# Mutating an antibody against a Variovorax DUF3297 protein

The surface this antibody covers on the DUF3297 domain-containing protein from Variovorax is mostly loops, with a few strand residues. It mixes hydrophobic side chains, exposed backbone and charges of both signs.

Target: MTEANPIPPLPDHLSIDPRSPHYLAGVFEHDIGIRFNDKERGDVEEYCISEGWIKVPAGKTLDRKGKPLLIKLKGKVEAFYR

Starting antibody Fv: VH: QVQLVQSGAEVKKPGSSVKVSCKASGYTFSVDEMHWVRQAPGQGLEWIGYISPDYGDTEYNQKFKDKATITADESTNTAYMELSSLRSEDTAVYYCARYKYFFKYWGQGTLVTVSS VL: DIQMTQSPSTLSASVGDRVTITCSASSSVGYLHWYQQKPGKAPKLLIYTTSSLLSGVPARFSGSGSGTEFTLTISSLQPDDFATYYCHQRLGYYSTFGQGTKVEVK

Predicted starting complex, target first:
Amino acid sequence: MTEANPIPPLPDHLSIDPRSPHYLAGVFEHDIGIRFNDKERGDVEEYCISEGWIKVPAGKTLDRKGKPLLIKLKGKVEAFYR
Amino acid sequence: QVQLVQSGAEVKKPGSSVKVSCKASGYTFSVDEMHWVRQAPGQGLEWIGYISPDYGDTEYNQKFKDKATITADESTNTAYMELSSLRSEDTAVYYCARYKYFFKYWGQGTLVTVSS
Amino acid sequence: DIQMTQSPSTLSASVGDRVTITCSASSSVGYLHWYQQKPGKAPKLLIYTTSSLLSGVPARFSGSGSGTEFTLTISSLQPDDFATYYCHQRLGYYSTFGQGTKVEVK
Repeated sequence: MTEANPIPPLPDHLSIDPRSPHYLAGVFEHDIGIRFNDKERGDVEEYCISEGWIKVPAGKTLDRKGKPLLIKLKGKVEAFYR
Repeated sequence: QVQLVQSGAEVKKPGSSVKVSCKASGYTFSVDEMHWVRQAPGQGLEWIGYISPDYGDTEYNQKFKDKATITADESTNTAYMELSSLRSEDTAVYYCARYKYFFKYWGQGTLVTVSS
Repeated sequence: DIQMTQSPSTLSASVGDRVTITCSASSSVGYLHWYQQKPGKAPKLLIYTTSSLLSGVPARFSGSGSGTEFTLTISSLQPDDFATYYCHQRLGYYSTFGQGTKVEVK
């Protein structure tokens, strides 16, 4: 039985990083879709719809702290629950 | 809702190969990574690798890159993992798991037993 | 690759005990996840992104940490909590699990 409590609305700006002011607990346990320039992507770590960008890993490149290097791609952003 | 249903248990002889399937439903199969994780009897979880189905991009734990081949069929929403040159130490439960930030959804596991 | 070392490997406890499991990373990670596994079952996500509790997971579970040191705490152990617990992180394309911590009845 899948009786849902209200799913929180997806915010304009969302980050998976729990230290970000844009982290929102509760949205990530639902199945989120993110479309960038009309194509869905599975690798988005942060987005902002109103400013029109996503942050994604830059291939397999790591920064000096051993974390994935993120790049910002500017374009049309849509976020939705499946 | 997301569901991952794996193929049934296999008993194989050393030197043979096995192909485990993982049929997905309830999400957009092509854009999310499907990962494989093994667990030998009494042991912990070991990550094997993944596929991104839309372009077929794969990555493997170095330990398994000559053992496992991960593929996907978008037309049937099914991921596969083939294990080659089976040895007794390949005996384990093999799980598929859909990655999206973490592993919330797992298959039920497939026991592969390699014995003479 | 980042190694994840859990401590202890096995923990004997009684119902009502406070249980703390640690996960140490060989280099700094941003966050990690905790899973519970019972014999014959797939792992079950409990805590994601270090400290966020999955819906339906009892409030006695909590997670904390940063950098290289992370903890999972069960404030008052219940019979349903006897299980093996794994931490998990991903850096780039590689995922790593800790070796597991078995919580068993004393």

Numbering runs sequentially along each chain, not by an antibody scheme. All structures and effects on binding are computed from predictions of the interface, not measured. Each mutant is built on the baseline, the best design so far, and compared with it.

## Heavy-chain K100D and light-chain L91Y

Problem: Heavy-chain K100 (CDR-H3) hydrogen-bonds to the target's I32 backbone, near R82. Light-chain L91 (CDR-L3) rests on target G66 and K67. What do aspartate and tyrosine do here?

Solution: The mutant scores far below the baseline. The tyrosine adds a hydrogen bond to the target's K65 backbone, but the aspartate loses the I32 bond and sits near target D31. Repulsion may contribute.

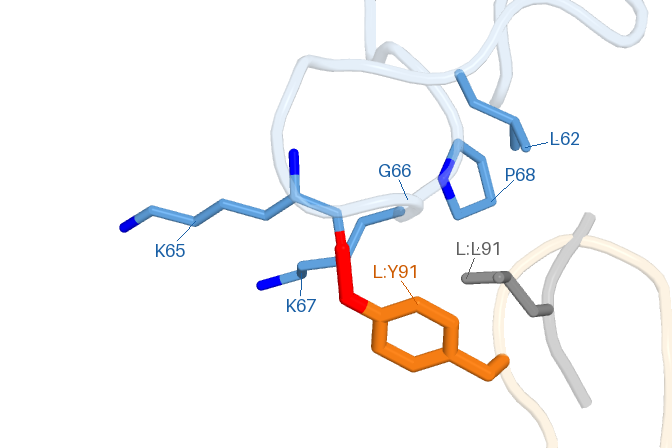
Light-chain L91Y by target K65, G66 and K67, with the old side chain gray, the new orange and target residues blue. Dashes in these pictures mark polar contacts in a single prediction; only those that persist from model to model count as bonds in the text.

## Heavy-chain V31Y and light-chain S28Y

Problem: Heavy-chain V31 (CDR-H1) touches target E40, while light-chain S28 (CDR-L1) has no steady partner. Do tyrosines help?

Solution: The modelled interaction gets weaker. The heavy-chain tyrosine still meets E40, and the other only grazes target K65. The contacts do not explain the drop.

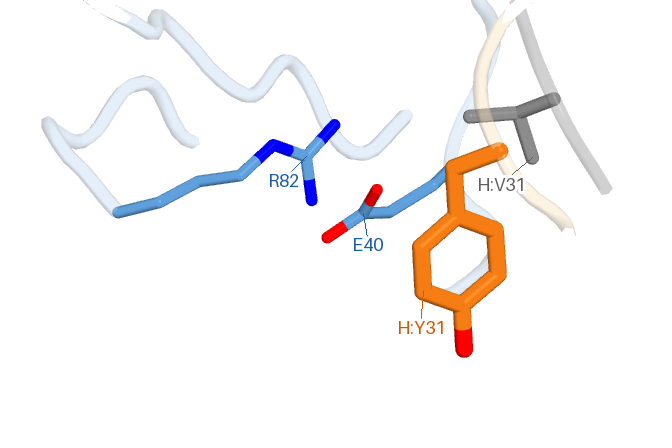
Heavy-chain V31Y with target E40 and R82.

## Heavy-chain T28Y/R98H

Problem: Heavy-chain T28 hydrogen-bonds to target R82, and heavy-chain R98 forms a salt bridge with target D31. What follows from replacing both?

Solution: The mutant scores level with the baseline, which stays. The tyrosine lies against target E40 and R82. The histidine has no steady contact, but heavy-chain K100 takes over the D31 bridge, perhaps compensating.

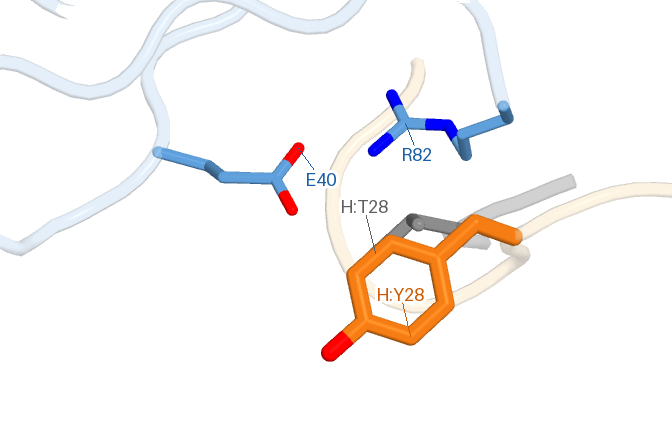
Heavy-chain T28Y with target E40 and R82.

## Heavy-chain K100Q/Y101W

Problem: Heavy-chain K100 bonds to the target's I32 backbone, near positive R82. Heavy-chain Y101 contacts target I16 and F28 and bonds to the V44 backbone. How do glutamine and tryptophan compare?

Solution: This mutant scores above the baseline and replaces it. Both backbone hydrogen bonds survive. Glutamine removes a positive charge near R82, and tryptophan extends its packing to I32. Either or both could explain the gain.

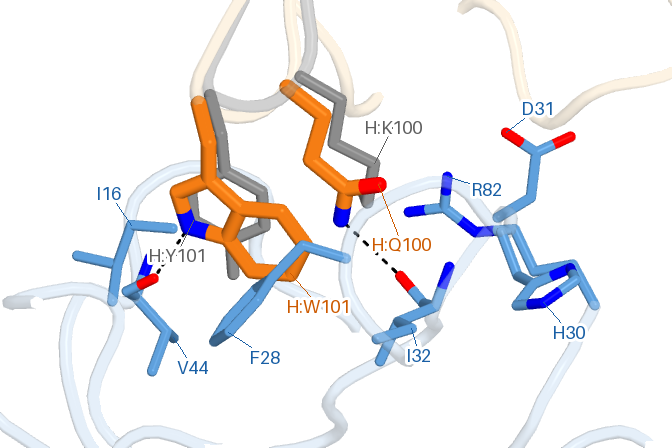
Heavy-chain K100Q/Y101W with target I16, F28, I32, V44 and R82.

## Light-chain G92A/Y93V

Problem: In CDR-L3, light-chain G92 brushes target P68 and light-chain Y93 leans on target K60. What do small aliphatic residues change?

Solution: The modelled interaction gets stronger, making this the baseline. Both new residues touch K60, whose long hydrocarbon stem can suit nonpolar neighbors. Alanine may also stiffen the loop.

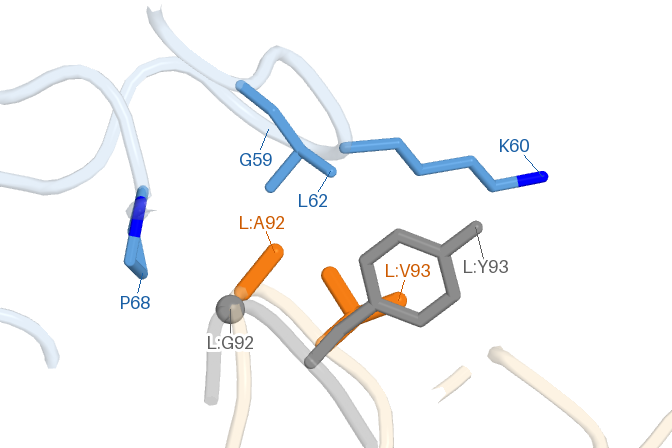
Light-chain G92A/Y93V with target K60 and P68.

## Heavy-chain D32L and light-chain Y94N

Problem: Heavy-chain D32 forms a salt bridge with target R82, and light-chain Y94 skims target K60. Does replacing them matter?

Solution: The score hardly moves, and the baseline stays. Leucine trades the bridge for contact with target G42, while asparagine finds no partner. The bridge appears dispensable here.

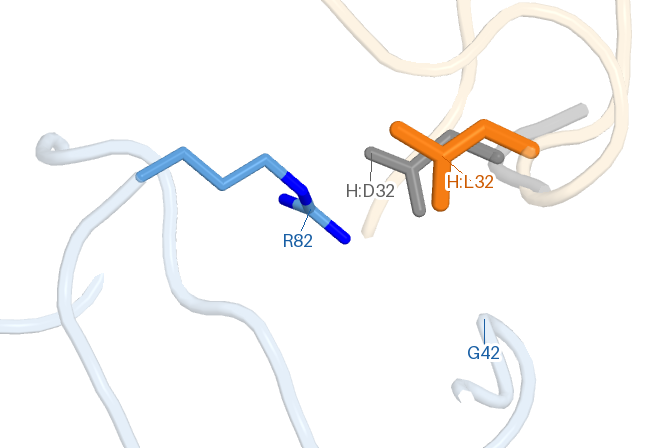
Heavy-chain D32L with target G42 and R82.

## Heavy-chain V31L and light-chain Y48W

Problem: Heavy-chain V31 now touches target E40 and R41. Light-chain Y48, a framework residue, bonds to the target's G26 backbone and contacts F28. What happens when both grow?

Solution: The modelled interaction gets much weaker. Leucine loses R41, and tryptophan gives up the G26 bond while meeting target A25, F28 and E29. Heavy-chain F102 and K104 lose their packing against E29, so the added bulk may disturb CDR-H3.

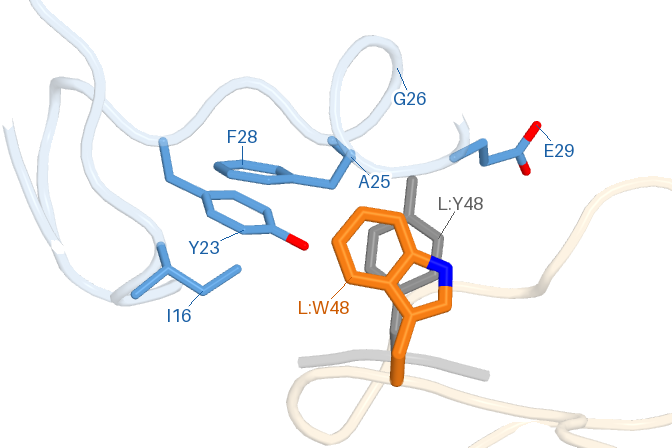
Light-chain Y48W with target A25, G26, F28 and E29.

## Heavy-chain W101F and light-chain Y31I

Problem: Heavy-chain W101 contacts target I16, F28 and I32 and bonds to the V44 backbone. Light-chain Y31 rests on target P18. How do purely nonpolar replacements fare?

Solution: They score below the baseline. Isoleucine touches target I16 and P18, and phenylalanine keeps the tryptophan's packing partners. However, phenylalanine has no donor for the V44 bond, a likely cost.

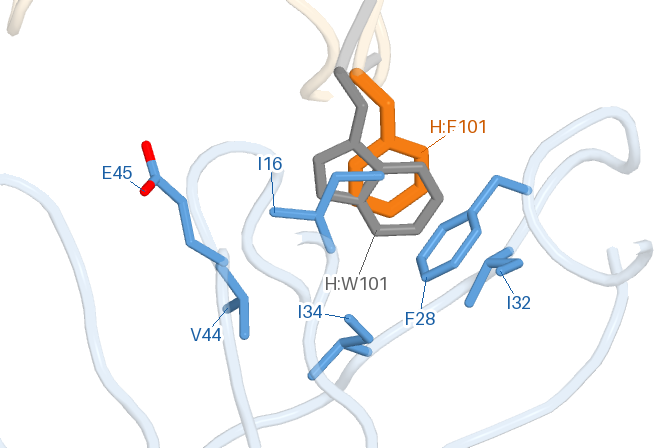
Heavy-chain W101F with target I16, F28, I32 and V44.

## Heavy-chain E59D/W101I

Problem: Heavy-chain E59 (CDR-H2) forms a salt bridge with target K60, and heavy-chain W101 lies against target I16, F28, I32 and V44. What do smaller residues do?

Solution: The mutant falls far below the baseline. Aspartate keeps the bridge, but isoleucine loses both the I32 packing and the V44 bond. Together with the phenylalanine mutant, this suggests the site favors a large ring with a donor.

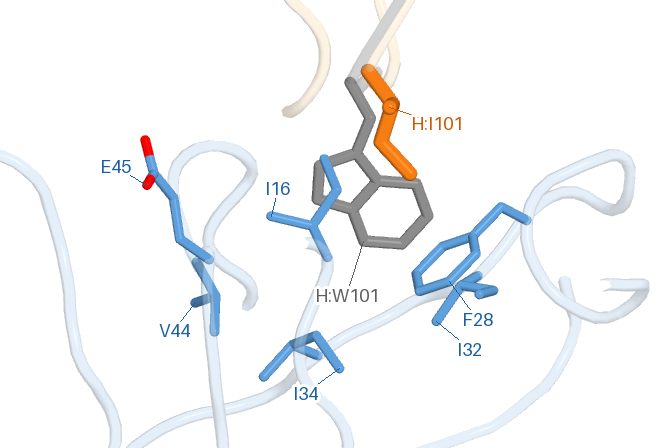
Heavy-chain W101I with target I16, F28, I32 and V44.

## Heavy-chain S30D and light-chain S55D

Problem: Heavy-chain S30 has no steady contact. Light-chain S55 (CDR-L2) hydrogen-bonds to target E29 through backbone and side chain. What does negative charge do?

Solution: The modelled interaction is about unchanged, so the baseline stands. The heavy-chain aspartate finds no partner. The light-chain one keeps the backbone bond and adds a bond to target N5, possibly offsetting repulsion from E29.

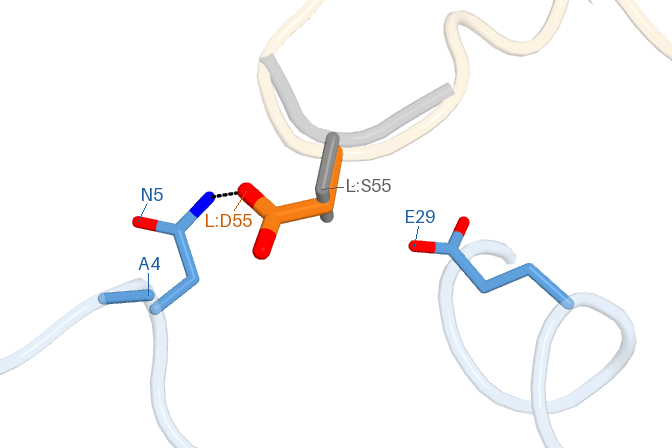
Light-chain S55D with target N5 and E29.

## Heavy-chain V31H/R98N

Problem: Heavy-chain V31 touches target E40 and R41. Heavy-chain R98 pairs with target D31, near R82. How do histidine and asparagine fare?

Solution: The modelled interaction weakens. Histidine keeps only E40, and asparagine loses the salt bridge. Earlier, heavy-chain K100 could take that bridge over, but the glutamine now there cannot, which may matter.

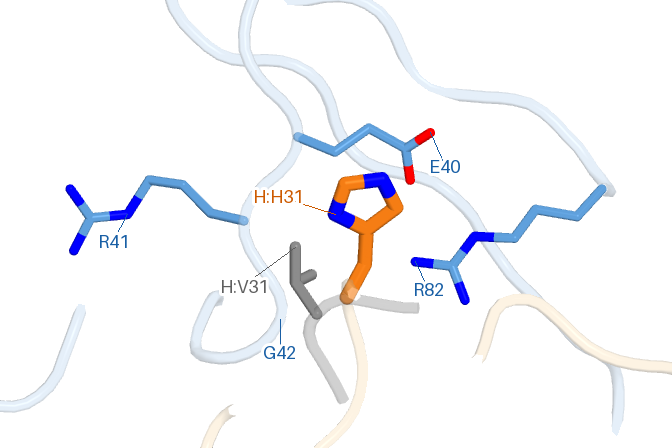
Heavy-chain V31H with target E40 and R41.

## Light-chain G30P/Y48G/L91A/A92M

Problem: On the light chain, G30 grazes target R19, Y48 contacts target G26 and F28, L91 now rests on target L62 and P68, and A92 touches target K60. What does this combination do?

Solution: It scores far below the baseline. Methionine reaches K60 and L62, and proline only brushes target P18 and R19. The new glycine and alanine lose their contacts, plausibly leaving gaps, though no mutation can be singled out.

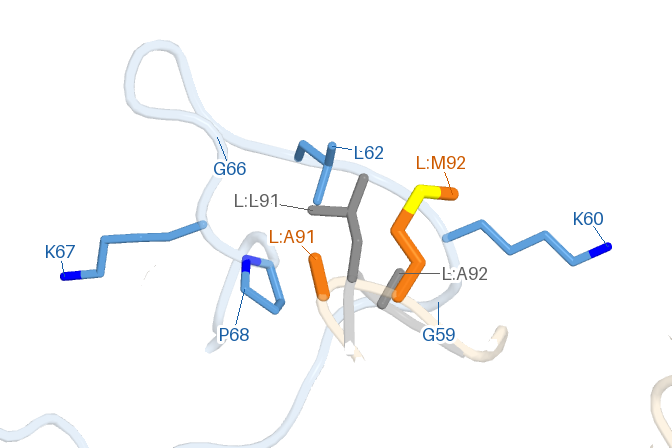
Light-chain L91A/A92M with target K60, L62 and P68.

## Light-chain S28D/V29I/G30N/L91H

Problem: On the light chain, S28 skims target K67, V29 has no steady contact, G30 skims target R19, and L91 meets target L62 and P68. What does a more polar set do?

Solution: The modelled interaction strengthens, and this becomes the baseline. Aspartate forms a salt bridge with K67, which isoleucine just brushes. Asparagine hydrogen-bonds to R19 and K67. Histidine keeps the leucine's packing and bonds to the target's G66 backbone. Polar partners probably suit these basic loops, but the credit belongs to the set.

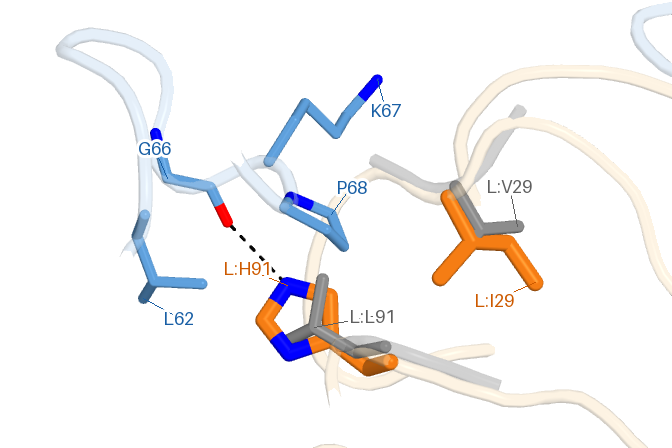
Light-chain V29I/L91H with target L62, G66, K67 and P68.

## Light-chain Y48V/S55T

Problem: Light-chain Y48 contacts target G26 and F28, and light-chain S55 bonds to target E29. What do valine and threonine change?

Solution: The mutant roughly ties with the baseline and is not kept. Threonine preserves the E29 bonds, while valine has no steady contact. Lost tyrosine contacts alone therefore seem unlikely to explain the earlier drops involving this position.

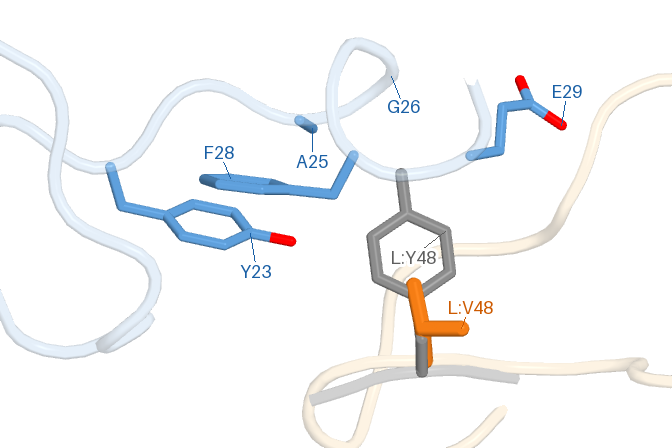
Light-chain Y48V with target G26 and F28.

## Light-chain N30D/L54M

Problem: Light-chain N30 hydrogen-bonds to target R19 and K67, and light-chain L54 lies against target E29. How do aspartate and methionine compare?

Solution: The modelled interaction holds steady, and the baseline remains. Methionine keeps the E29 contact. Aspartate forms salt bridges with R19 and K67 but sits near target D17, which may cancel the benefit.

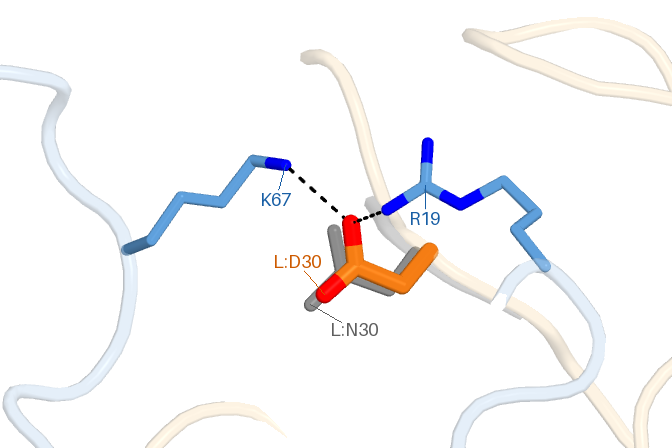
Light-chain N30D with target R19 and K67.

## Heavy-chain D32W and light-chain Y48F/H91M/A92T

Problem: Heavy-chain D32 pairs with target R82. On the light chain, Y48 contacts target G26 and F28, H91 meets target L62, G66 and P68, and A92 touches target K60 and P68. What follows from changing them all?

Solution: The score drops far below the baseline. Tryptophan meets target G42, phenylalanine keeps only F28, methionine keeps only P68, and threonine trades P68 for L62. Losing the R82 bridge or the G26 bond was tolerated before, so suspicion falls on the CDR-L3 mutations or the tryptophan's bulk.

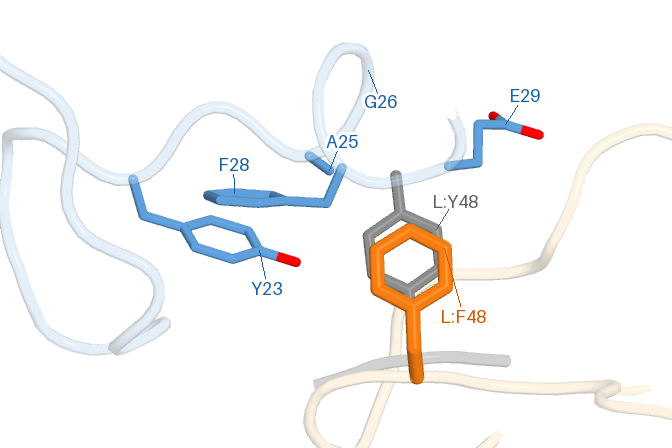
Light-chain Y48F with target G26 and F28.

## What this target wants

The best design carries heavy-chain K100Q/Y101W and light-chain S28D/V29I/G30N/L91H/G92A/Y93V. It scores far above the start, and its interface is predicted with confidence.

Final design: VH: QVQLVQSGAEVKKPGSSVKVSCKASGYTFSVDEMHWVRQAPGQGLEWIGYISPDYGDTEYNQKFKDKATITADESTNTAYMELSSLRSEDTAVYYCARYQWFFKYWGQGTLVTVSS VL: DIQMTQSPSTLSASVGDRVTITCSASSDINYLHWYQQKPGKAPKLLIYTTSSLLSGVPARFSGSGSGTEFTLTISSLQPDDFATYYCHQRHAVYSTFGQGTKVEVK

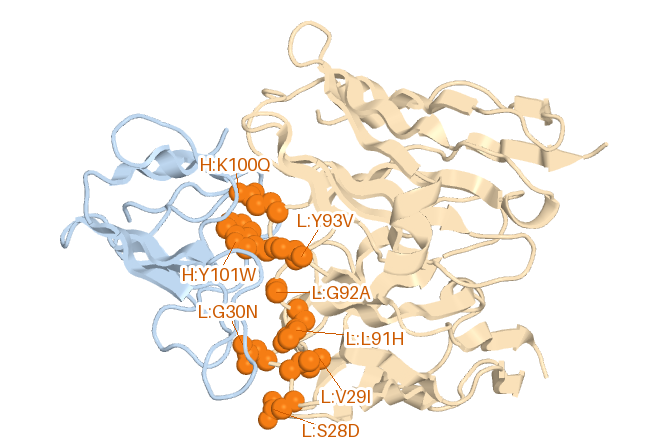
The whole final complex, with the target pale blue, the binder pale orange and side chains that differ from the start as orange spheres.

The predictions favor a large aromatic donor at heavy-chain 101, covering target I16, F28 and I32 and bonding to the V44 backbone. Beside it, they favor neutral, polar glutamine at heavy-chain 100, with heavy-chain R98 supplying a positive partner for target D31.

On the light chain, they favor acidic or polar residues at 28 and 30, facing target K67 and R19. Histidine at 91 combines packing with a bond to target G66, and small nonpolar residues at 92 and 93 suit target K60.

Because mutations came in groups, the warnings are tentative. The predictions disfavor an acid at heavy-chain 100, a side chain without a donor at heavy-chain 101, and anything larger than valine at heavy-chain 31. They also disfavor enlarging light-chain A92 or giving up the packing of light-chain 91 against target L62.